The binder covers an arginine-rich face of a sigma 54 modulation/S30EA-like ribosomal protein, spanning several strands, a loop and part of a helix.

Target sequence: MPTIEVEVRGEMPPDSAEYARTMVLAVARHARESVLSARVRLTQGRDPKAERSVVARATMDVNGRPARARVAAETTHEAIDLLRNRLDYRLARLEHWRLWPGSMSADPYEQRPGQPKP

Starting binder, a 66-residue minibinder: LMDEIYENIEEIKRIANDKEEAARLVNGVMDLLASGKITADDAEDMLMDVEEYMEKKRDAEEAAAQ

Co-folded model of the target and the binder:
Amino acid sequence: MPTIEVEVRGEMPPDSAEYARTMVLAVARHARESVLSARVRLTQGRDPKAERSVVARATMDVNGRPARARVAAETTHEAIDLLRNRLDYRLARLEHWRLWPGSMSADPYEQRPGQPKP
Amino acid sequence: LMDEIYENIEEIKRIANDKEEAARLVNGVMDLLASGKITADDAEDMLMDVEEYMEKKRDAEEAAAQ
């Protein structure tokens, strides 16, 4: 059973954290490798112009390898449903590129994109 | 997937204190995508990192200003 952390930022329905937890358990049940932990963040956006103001993102530790996804939606439940679909897809892709595990993710936020590490 | 990428780009622009830095990082990822050097899935992952970086930098700058 994975360790599951759900962080809620902003006002959301009272069942939001439990719905997200249930989503993680469903993803983990269908994964071909062990899901060791998951962190989910649900954020209610403050921008009145944003059409899809609820952002859901997750990072899962799948047998030592990260699987991540981010979605935006109008409601919390819709965001969590979309996030499940994205995570299912990312888990399937994770098994496809074992041979190339890290070069893209090492640099995107600490260096300008397009400047590879030496 | 592209709708989510565009939404993430807009959120990065909203949350960043340094809008020029955010644009440079986003444009770098999108240039890699447009040139075929990364996939849209890769771009999603990199933009999630850009978003987290800009958010943490903003929060640190605002905390220091307290």

All structures and outcomes here are model predictions, so experiments might tell a different story. Each round mutates the incumbent, the best binder so far.

## Round 1

Problem: Does the E11->R/R14->H variant, altered in helix 1, grip the target more tightly?

Solution: Seemingly not; its predicted grip loosens greatly, and no reliable pose emerges. Binder R14 gives up its salt bridge to target D47. Position 11, which grazed target R70, turns positive and may repel it.

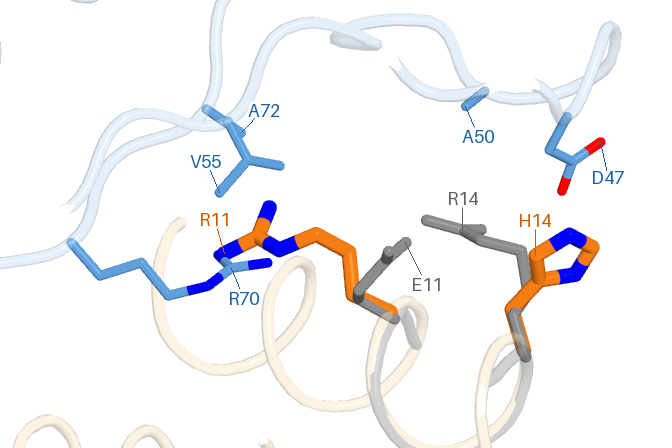
E11->R/R14->H overlaid on the earlier pose near target D47 and R70, with old side chains gray, new ones orange and target residues blue. Each close-up shows one of several predicted models, with close polar atoms joined by dashes; the description keeps to bonds found in a majority of the models.

## Round 2

Problem: After E4->R/E55->L, does the binder attach better?

Solution: No, it is predicted to attach far less well, with no dependable pose. Binder E4 (helix 1) paired with target R52, and E55 (helix 3) with target R9 and R41. Neither arginine nor leucine can balance those positive charges.

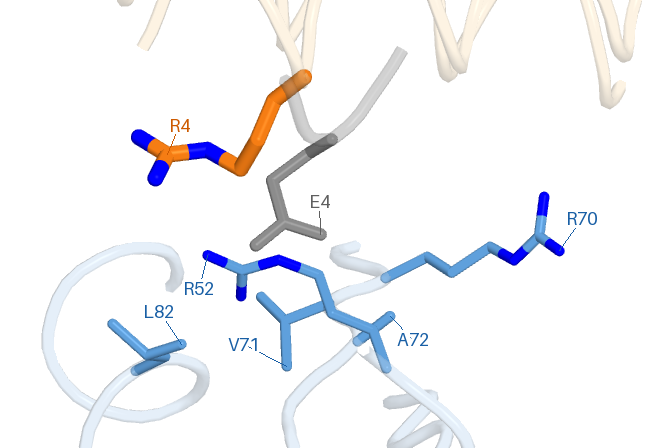
E4->R near target R52, V71 and A72.

## Round 3

Problem: What does M2->Q/E11->G do to the interaction?

Solution: It tightens the predicted interaction, giving a new incumbent. Position 2, in the opening loop, makes no lasting contact either way, and position 11 still only grazes target R70. The pose shifts: binder E62 gains a salt bridge to target R46 and binder D41 packs against target R93, while binder N8 loses its hold on target R70 and binder D45 its bridge to target R68. Repositioning may explain the gain, but neither mutation can be credited alone.

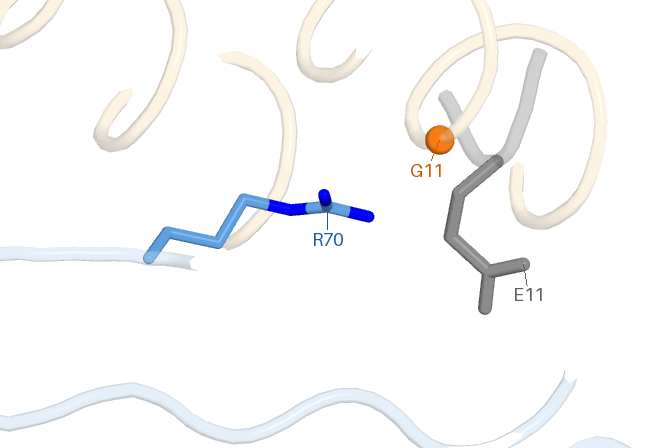
E11->G beside target R70.

## Round 4

Problem: How does predicted affinity change with M48->L/E62->D in helix 3?

Solution: It falls steeply, and the pose becomes uncertain. Binder M48 lay against target R57, R68, A69 and R70, a patch that branched leucine may fit poorly. Aspartate keeps the charge of binder E62 but may fall short of target R46.

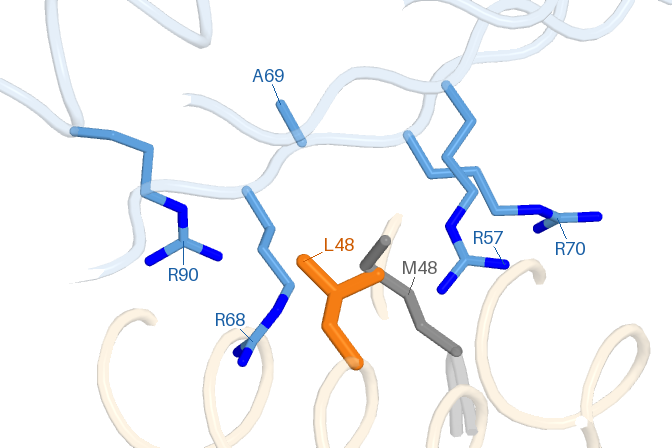
M48->L among target R57, R68, A69 and R70.

## Round 5

Problem: Is E44->D/D49->G, also in helix 3, worth making?

Solution: Probably not; binding is predicted to drop sharply, with no convincing pose. Binder E44 bridged target R86 and R90, and binder D49 paired with target R68. Aspartate has less reach, while glycine removes the charge and may weaken the helix.

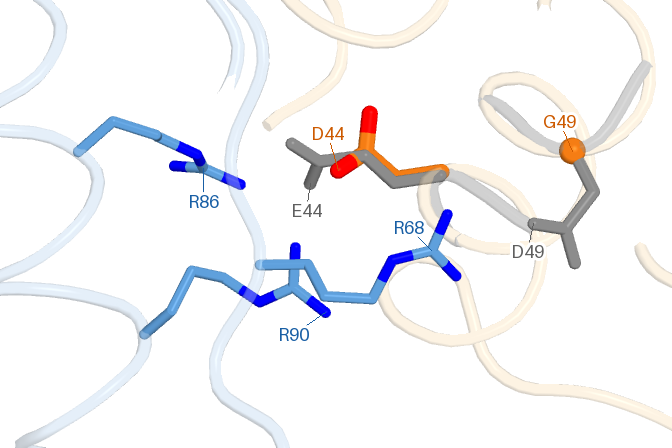
E44->D/D49->G overlaid on the earlier pose near target R68, R86 and R90.

## Round 6

Problem: Which way does affinity move with D42->S/D45->G in helix 3?

Solution: Far downward, by prediction. Position 42 has no stable contact before or after. Binder D45 formed a salt bridge with target R90, whereas glycine merely brushes target R68, making that lost pairing the likelier cause.

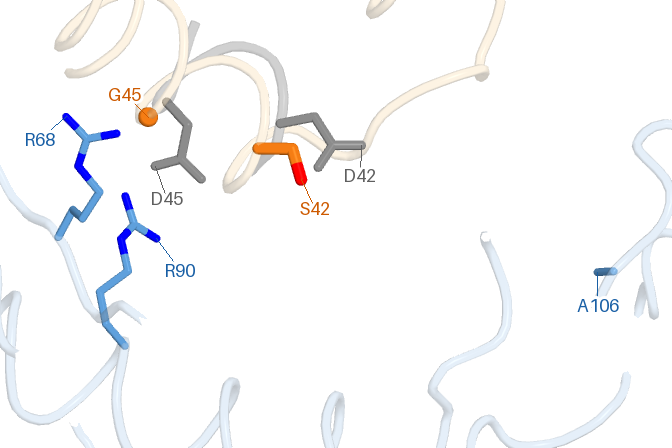
D42->S/D45->G near target R68 and R90.

## Round 7

Problem: Does the E44->R/E62->S variant hold on more tightly?

Solution: Seemingly not; its modelled hold is much weaker, and its placement unclear. Position 44 now brings positive charge to its former partners, target R86 and R90. Serine at 62 cannot replace the salt bridge to target R46.

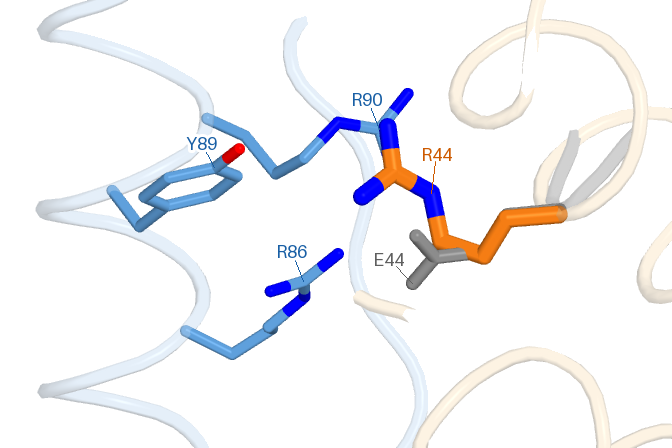
E44->R overlaid on the earlier pose near target R86 and R90.

## Round 8

Problem: Does the binder attach better after R14->Y/E55->R?

Solution: No, it is expected to attach much less well, and no trustworthy pose is found. Binder R14 only skims the target in the incumbent, so suspicion falls on position 55, where likely repulsion replaces attraction to target R9 and R41.

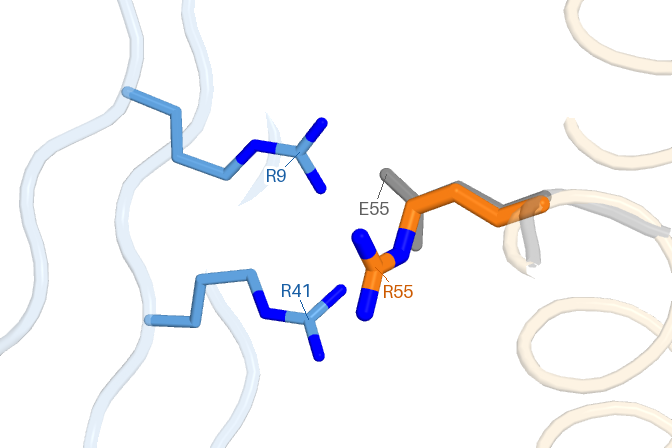
E55->R overlaid on the earlier pose near target R9 and R41.

## Round 9

Problem: What does D49->A/E62->Q do to the interaction?

Solution: It loosens the predicted interaction considerably. Binder A49 packs against target R68 and W100 but has no salt bridge, and binder Q62 lets go of target R46. The pose shifts, with other salt bridges forming and breaking. The new packing apparently cannot repay the loss of these acids.

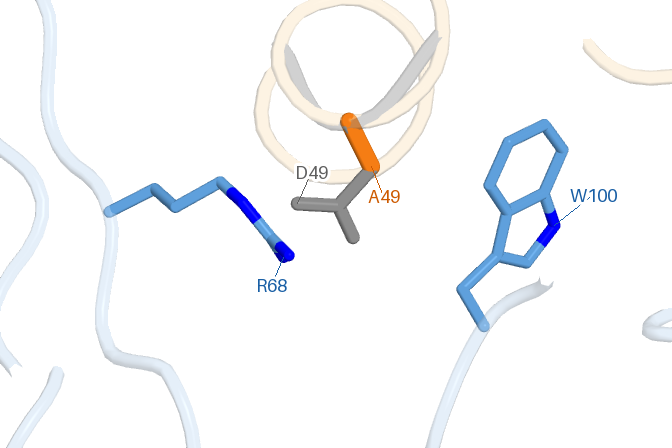
D49->A near target R68 and W100, with the old binder overlaid on the new pose.

## Round 10

Problem: What happens to predicted affinity with E55->H/E62->K?

Solution: It plunges, leaving no reliable pose. These glutamates paired with target R9, R41 and R46. Histidine is mostly neutral and lysine positive, so this end of helix 3 probably stops complementing the target.

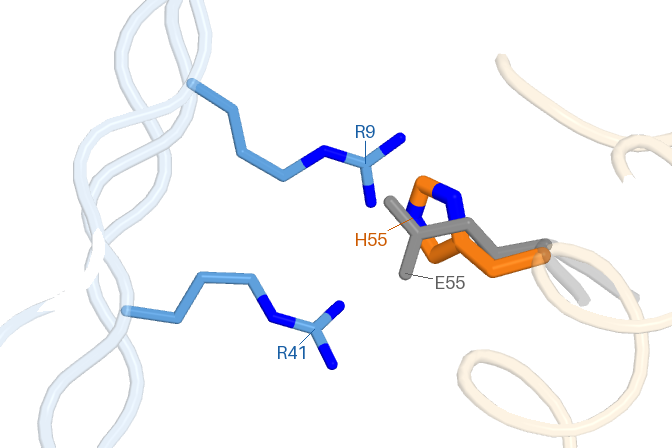
E55->H overlaid on the earlier pose near target R9 and R41.

## Round 11

Problem: Is M48->E/E51->Y, in the middle of helix 3, worth making?

Solution: Probably not; a large loss of binding is predicted, and the pose is unresolved. Tyrosine cannot keep binder E51's salt bridges to target R57 and R70. Glutamate at 48 might seem apt among arginines, but methionine's nonpolar packing may suit that spot better.

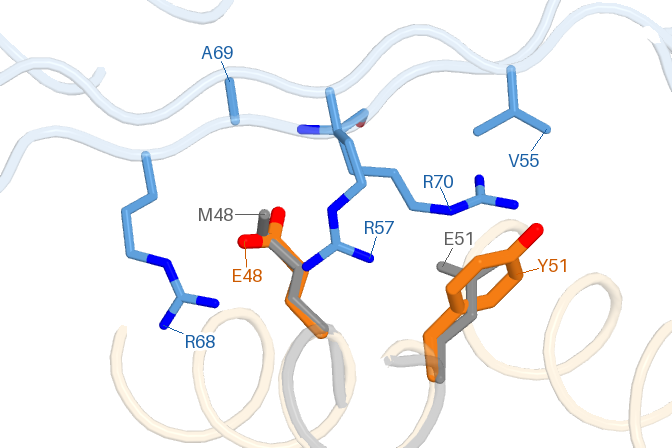
M48->E/E51->Y overlaid on the earlier pose near target R57, R68, A69 and R70.

## Round 12

Problem: Which way does affinity move with N8->L/D41->G?

Solution: Upward, by prediction, and this variant becomes the incumbent. In helix 1, binder N8 hardly reached target R70, whereas leucine packs against it, although binder E51 stops doing so. In helix 3, glycine surrenders D41's packing and salt bridge with target R93 and just brushes target R90. Leucine plausibly suits the arginine's hydrocarbon stem, but the two effects are not separated.

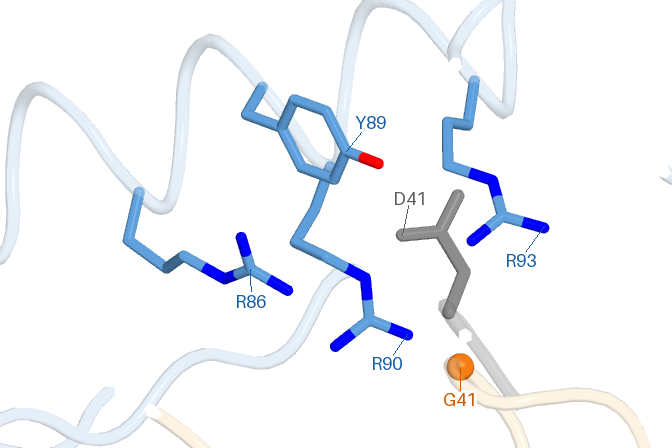
D41->G near target R86, Y89, R90 and R93.

## Round 13

Problem: Does the A40->E/E44->Y variant grip more tightly?

Solution: Seemingly not; its predicted grip slackens drastically, with no clear pose. Binder A40, in helix 3, only grazed target P113. The more evident cost is at 44, where bulky, neutral tyrosine cannot form salt bridges with target R86 and R90.

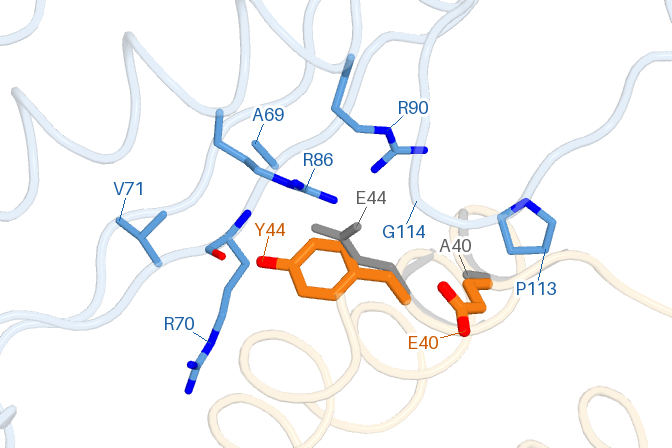
A40->E/E44->Y overlaid on the earlier pose near target R86, R90 and P113.

## Round 14

Problem: After G11->A/E55->M, does the binder attach better?

Solution: No, its computed attachment is far poorer. Alanine grazes target R70 just as glycine did, but methionine abandons target R9 and R41. The pose shifts, and binder E52 picks up target R41 while binder G41's backbone hydrogen-bonds to target R90. Neither seems to make up for E55.

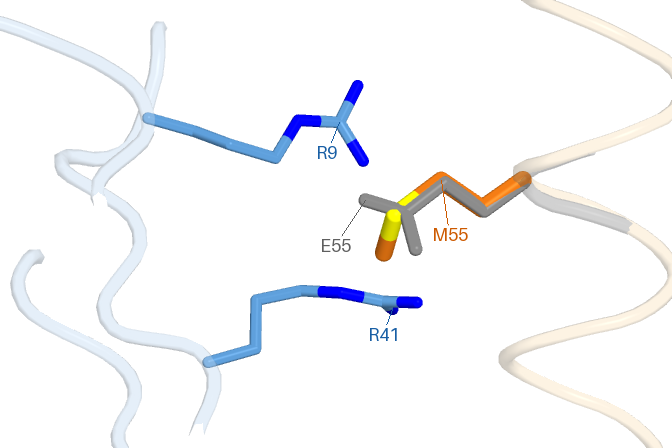
E55->M near target R9 and R41, with the old binder overlaid on the new pose.

## Round 15

Problem: What does E4->D/D59->E do to the interaction?

Solution: It greatly loosens the predicted interaction, and the pose is in doubt. In the incumbent, binder E4 packs and pairs with target R86, and binder D59 (helix 3) pairs with target R9. Both charges survive, suggesting that length matters at one or both sites.

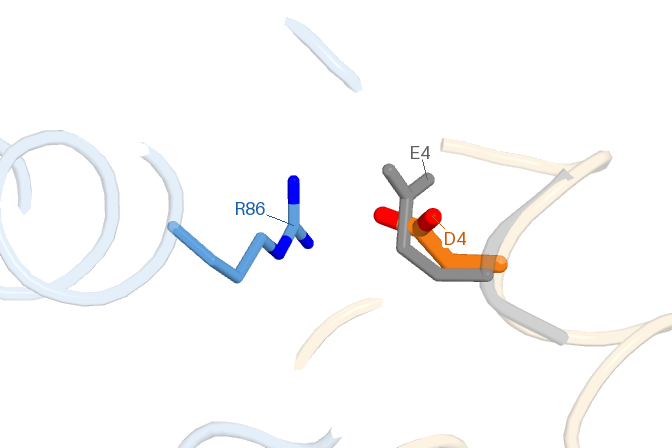
E4->D overlaid on the earlier pose near target R86.

## Round 16

Problem: How does predicted affinity respond to E7->F/E52->R?

Solution: It falls heavily, with no dependable pose. Binder E7 (helix 1) formed a salt bridge with target R52, and binder E52 (helix 3) with target R57. Phenylalanine erases one charge and arginine reverses the other, probably costing both pairings.

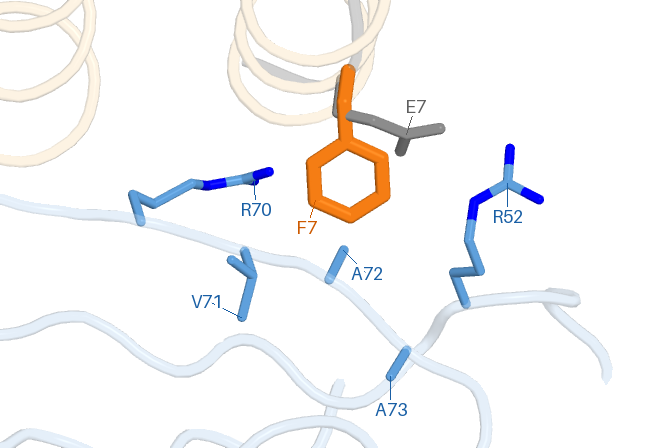
E7->F overlaid on the earlier pose near target R52, R70 and A72.

## Round 17

Problem: Is E44->Y/E52->D worth making?

Solution: Probably not; much weaker binding is expected, and no pose is convincing. Tyrosine again removes the acid between target R86 and R90, the likely common cause with round 13. Aspartate at 52 may also struggle to reach target R57.

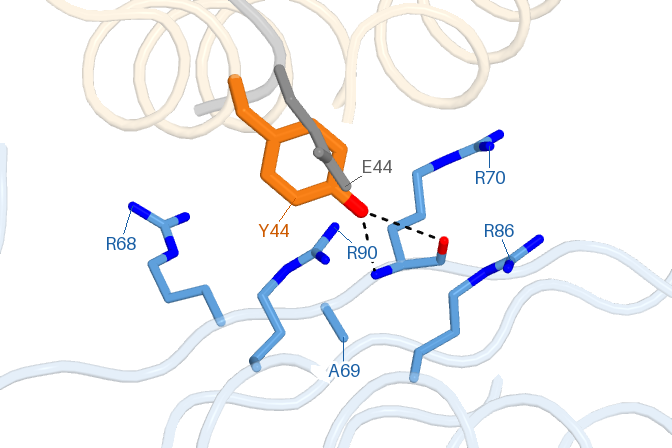
E44->Y near target R70, R86 and R90.

## Round 18

Problem: Which way does affinity move with L1->Y/L8->E?

Solution: Steeply downward, by prediction, with the placement uncertain. Binder L1, at the chain's tip, only skimmed target R86, while binder L8 packed against target R70. Position 8 may need nonpolar contact more than an opposite charge, though the tyrosine could share the blame.

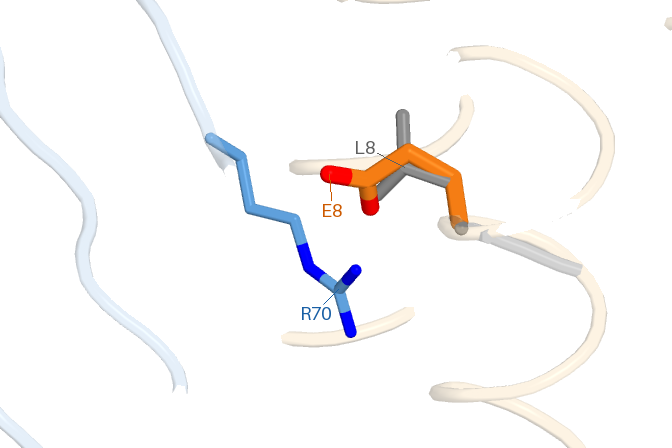
L1->Y/L8->E overlaid on the earlier pose, showing position 8 beside target R70.

## Round 19

Problem: Does the D3->P/A16->S variant hold on more tightly?

Solution: Seemingly yes; its predicted grip improves, and it becomes the incumbent. Neither position 3, at the start of helix 1, nor position 16, in a loop, makes lasting target contact before or after. Binder G41 gains a backbone hydrogen bond to target R90, but so did the round 14 variant, so the contacts do not really explain the gain.

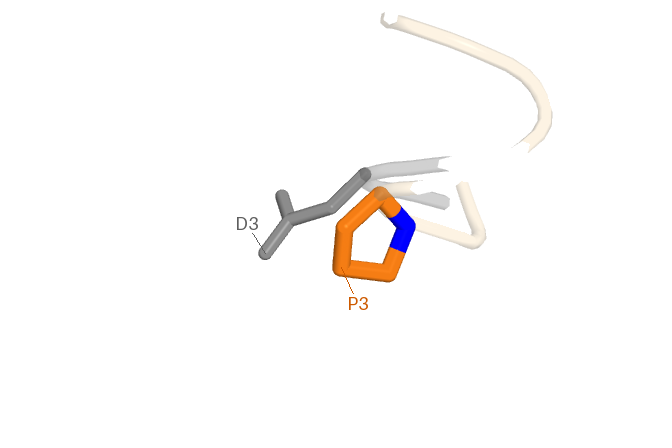
D3->P, with no target residue near enough to show.

## What this target asks of a binder

The best design overall carries M2->Q/D3->P/N8->L/E11->G/A16->S/D41->G. It is predicted to bind far better than the start, with a confidently modelled interface.

Final binder: LQPEIYELIEGIKRISNDKEEAARLVNGVMDLLASGKITAGDAEDMLMDVEEYMEKKRDAEEAAAQ

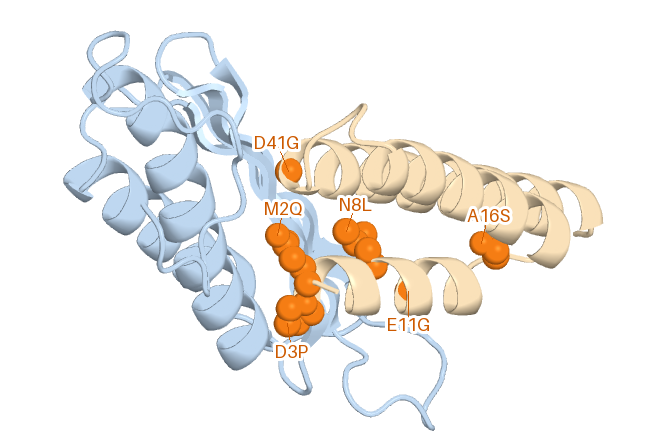
The final complex, with the target pale blue, the binder pale orange and side chains that differ from the start as orange spheres.

The predictions favor a row of acids along binder helix 3, each facing target arginines: E44 to R86 and R90, D45 to R90, D49 to R68, E51 to R57 and R70, E52 to R57, E55 to R9 and R41, D59 to R9 and R46, and E62 to R46. From helix 1, binder E4 and E7 add salt bridges to target R86 and R52. The evidence is strongest for glutamate at 44, 55 and 62, where several different replacements all fare poorly, although always alongside a second mutation.

They also favor nonpolar side chains where the binder lies against arginines: methionine at 48, on the target patch of R57, R68, A69 and R70, and leucine at 8, on target R70.

The changes to avoid, by these predictions, are neutralizing or reversing the paired acids, swapping glutamate and aspartate as though they were equivalent, and putting charge at the two packing sites. Binder D41 is the exception, an acid lost in an improved design. Otherwise, the predicted gains come from mutating positions that have little or no contact with the target, leaving the acidic row in place.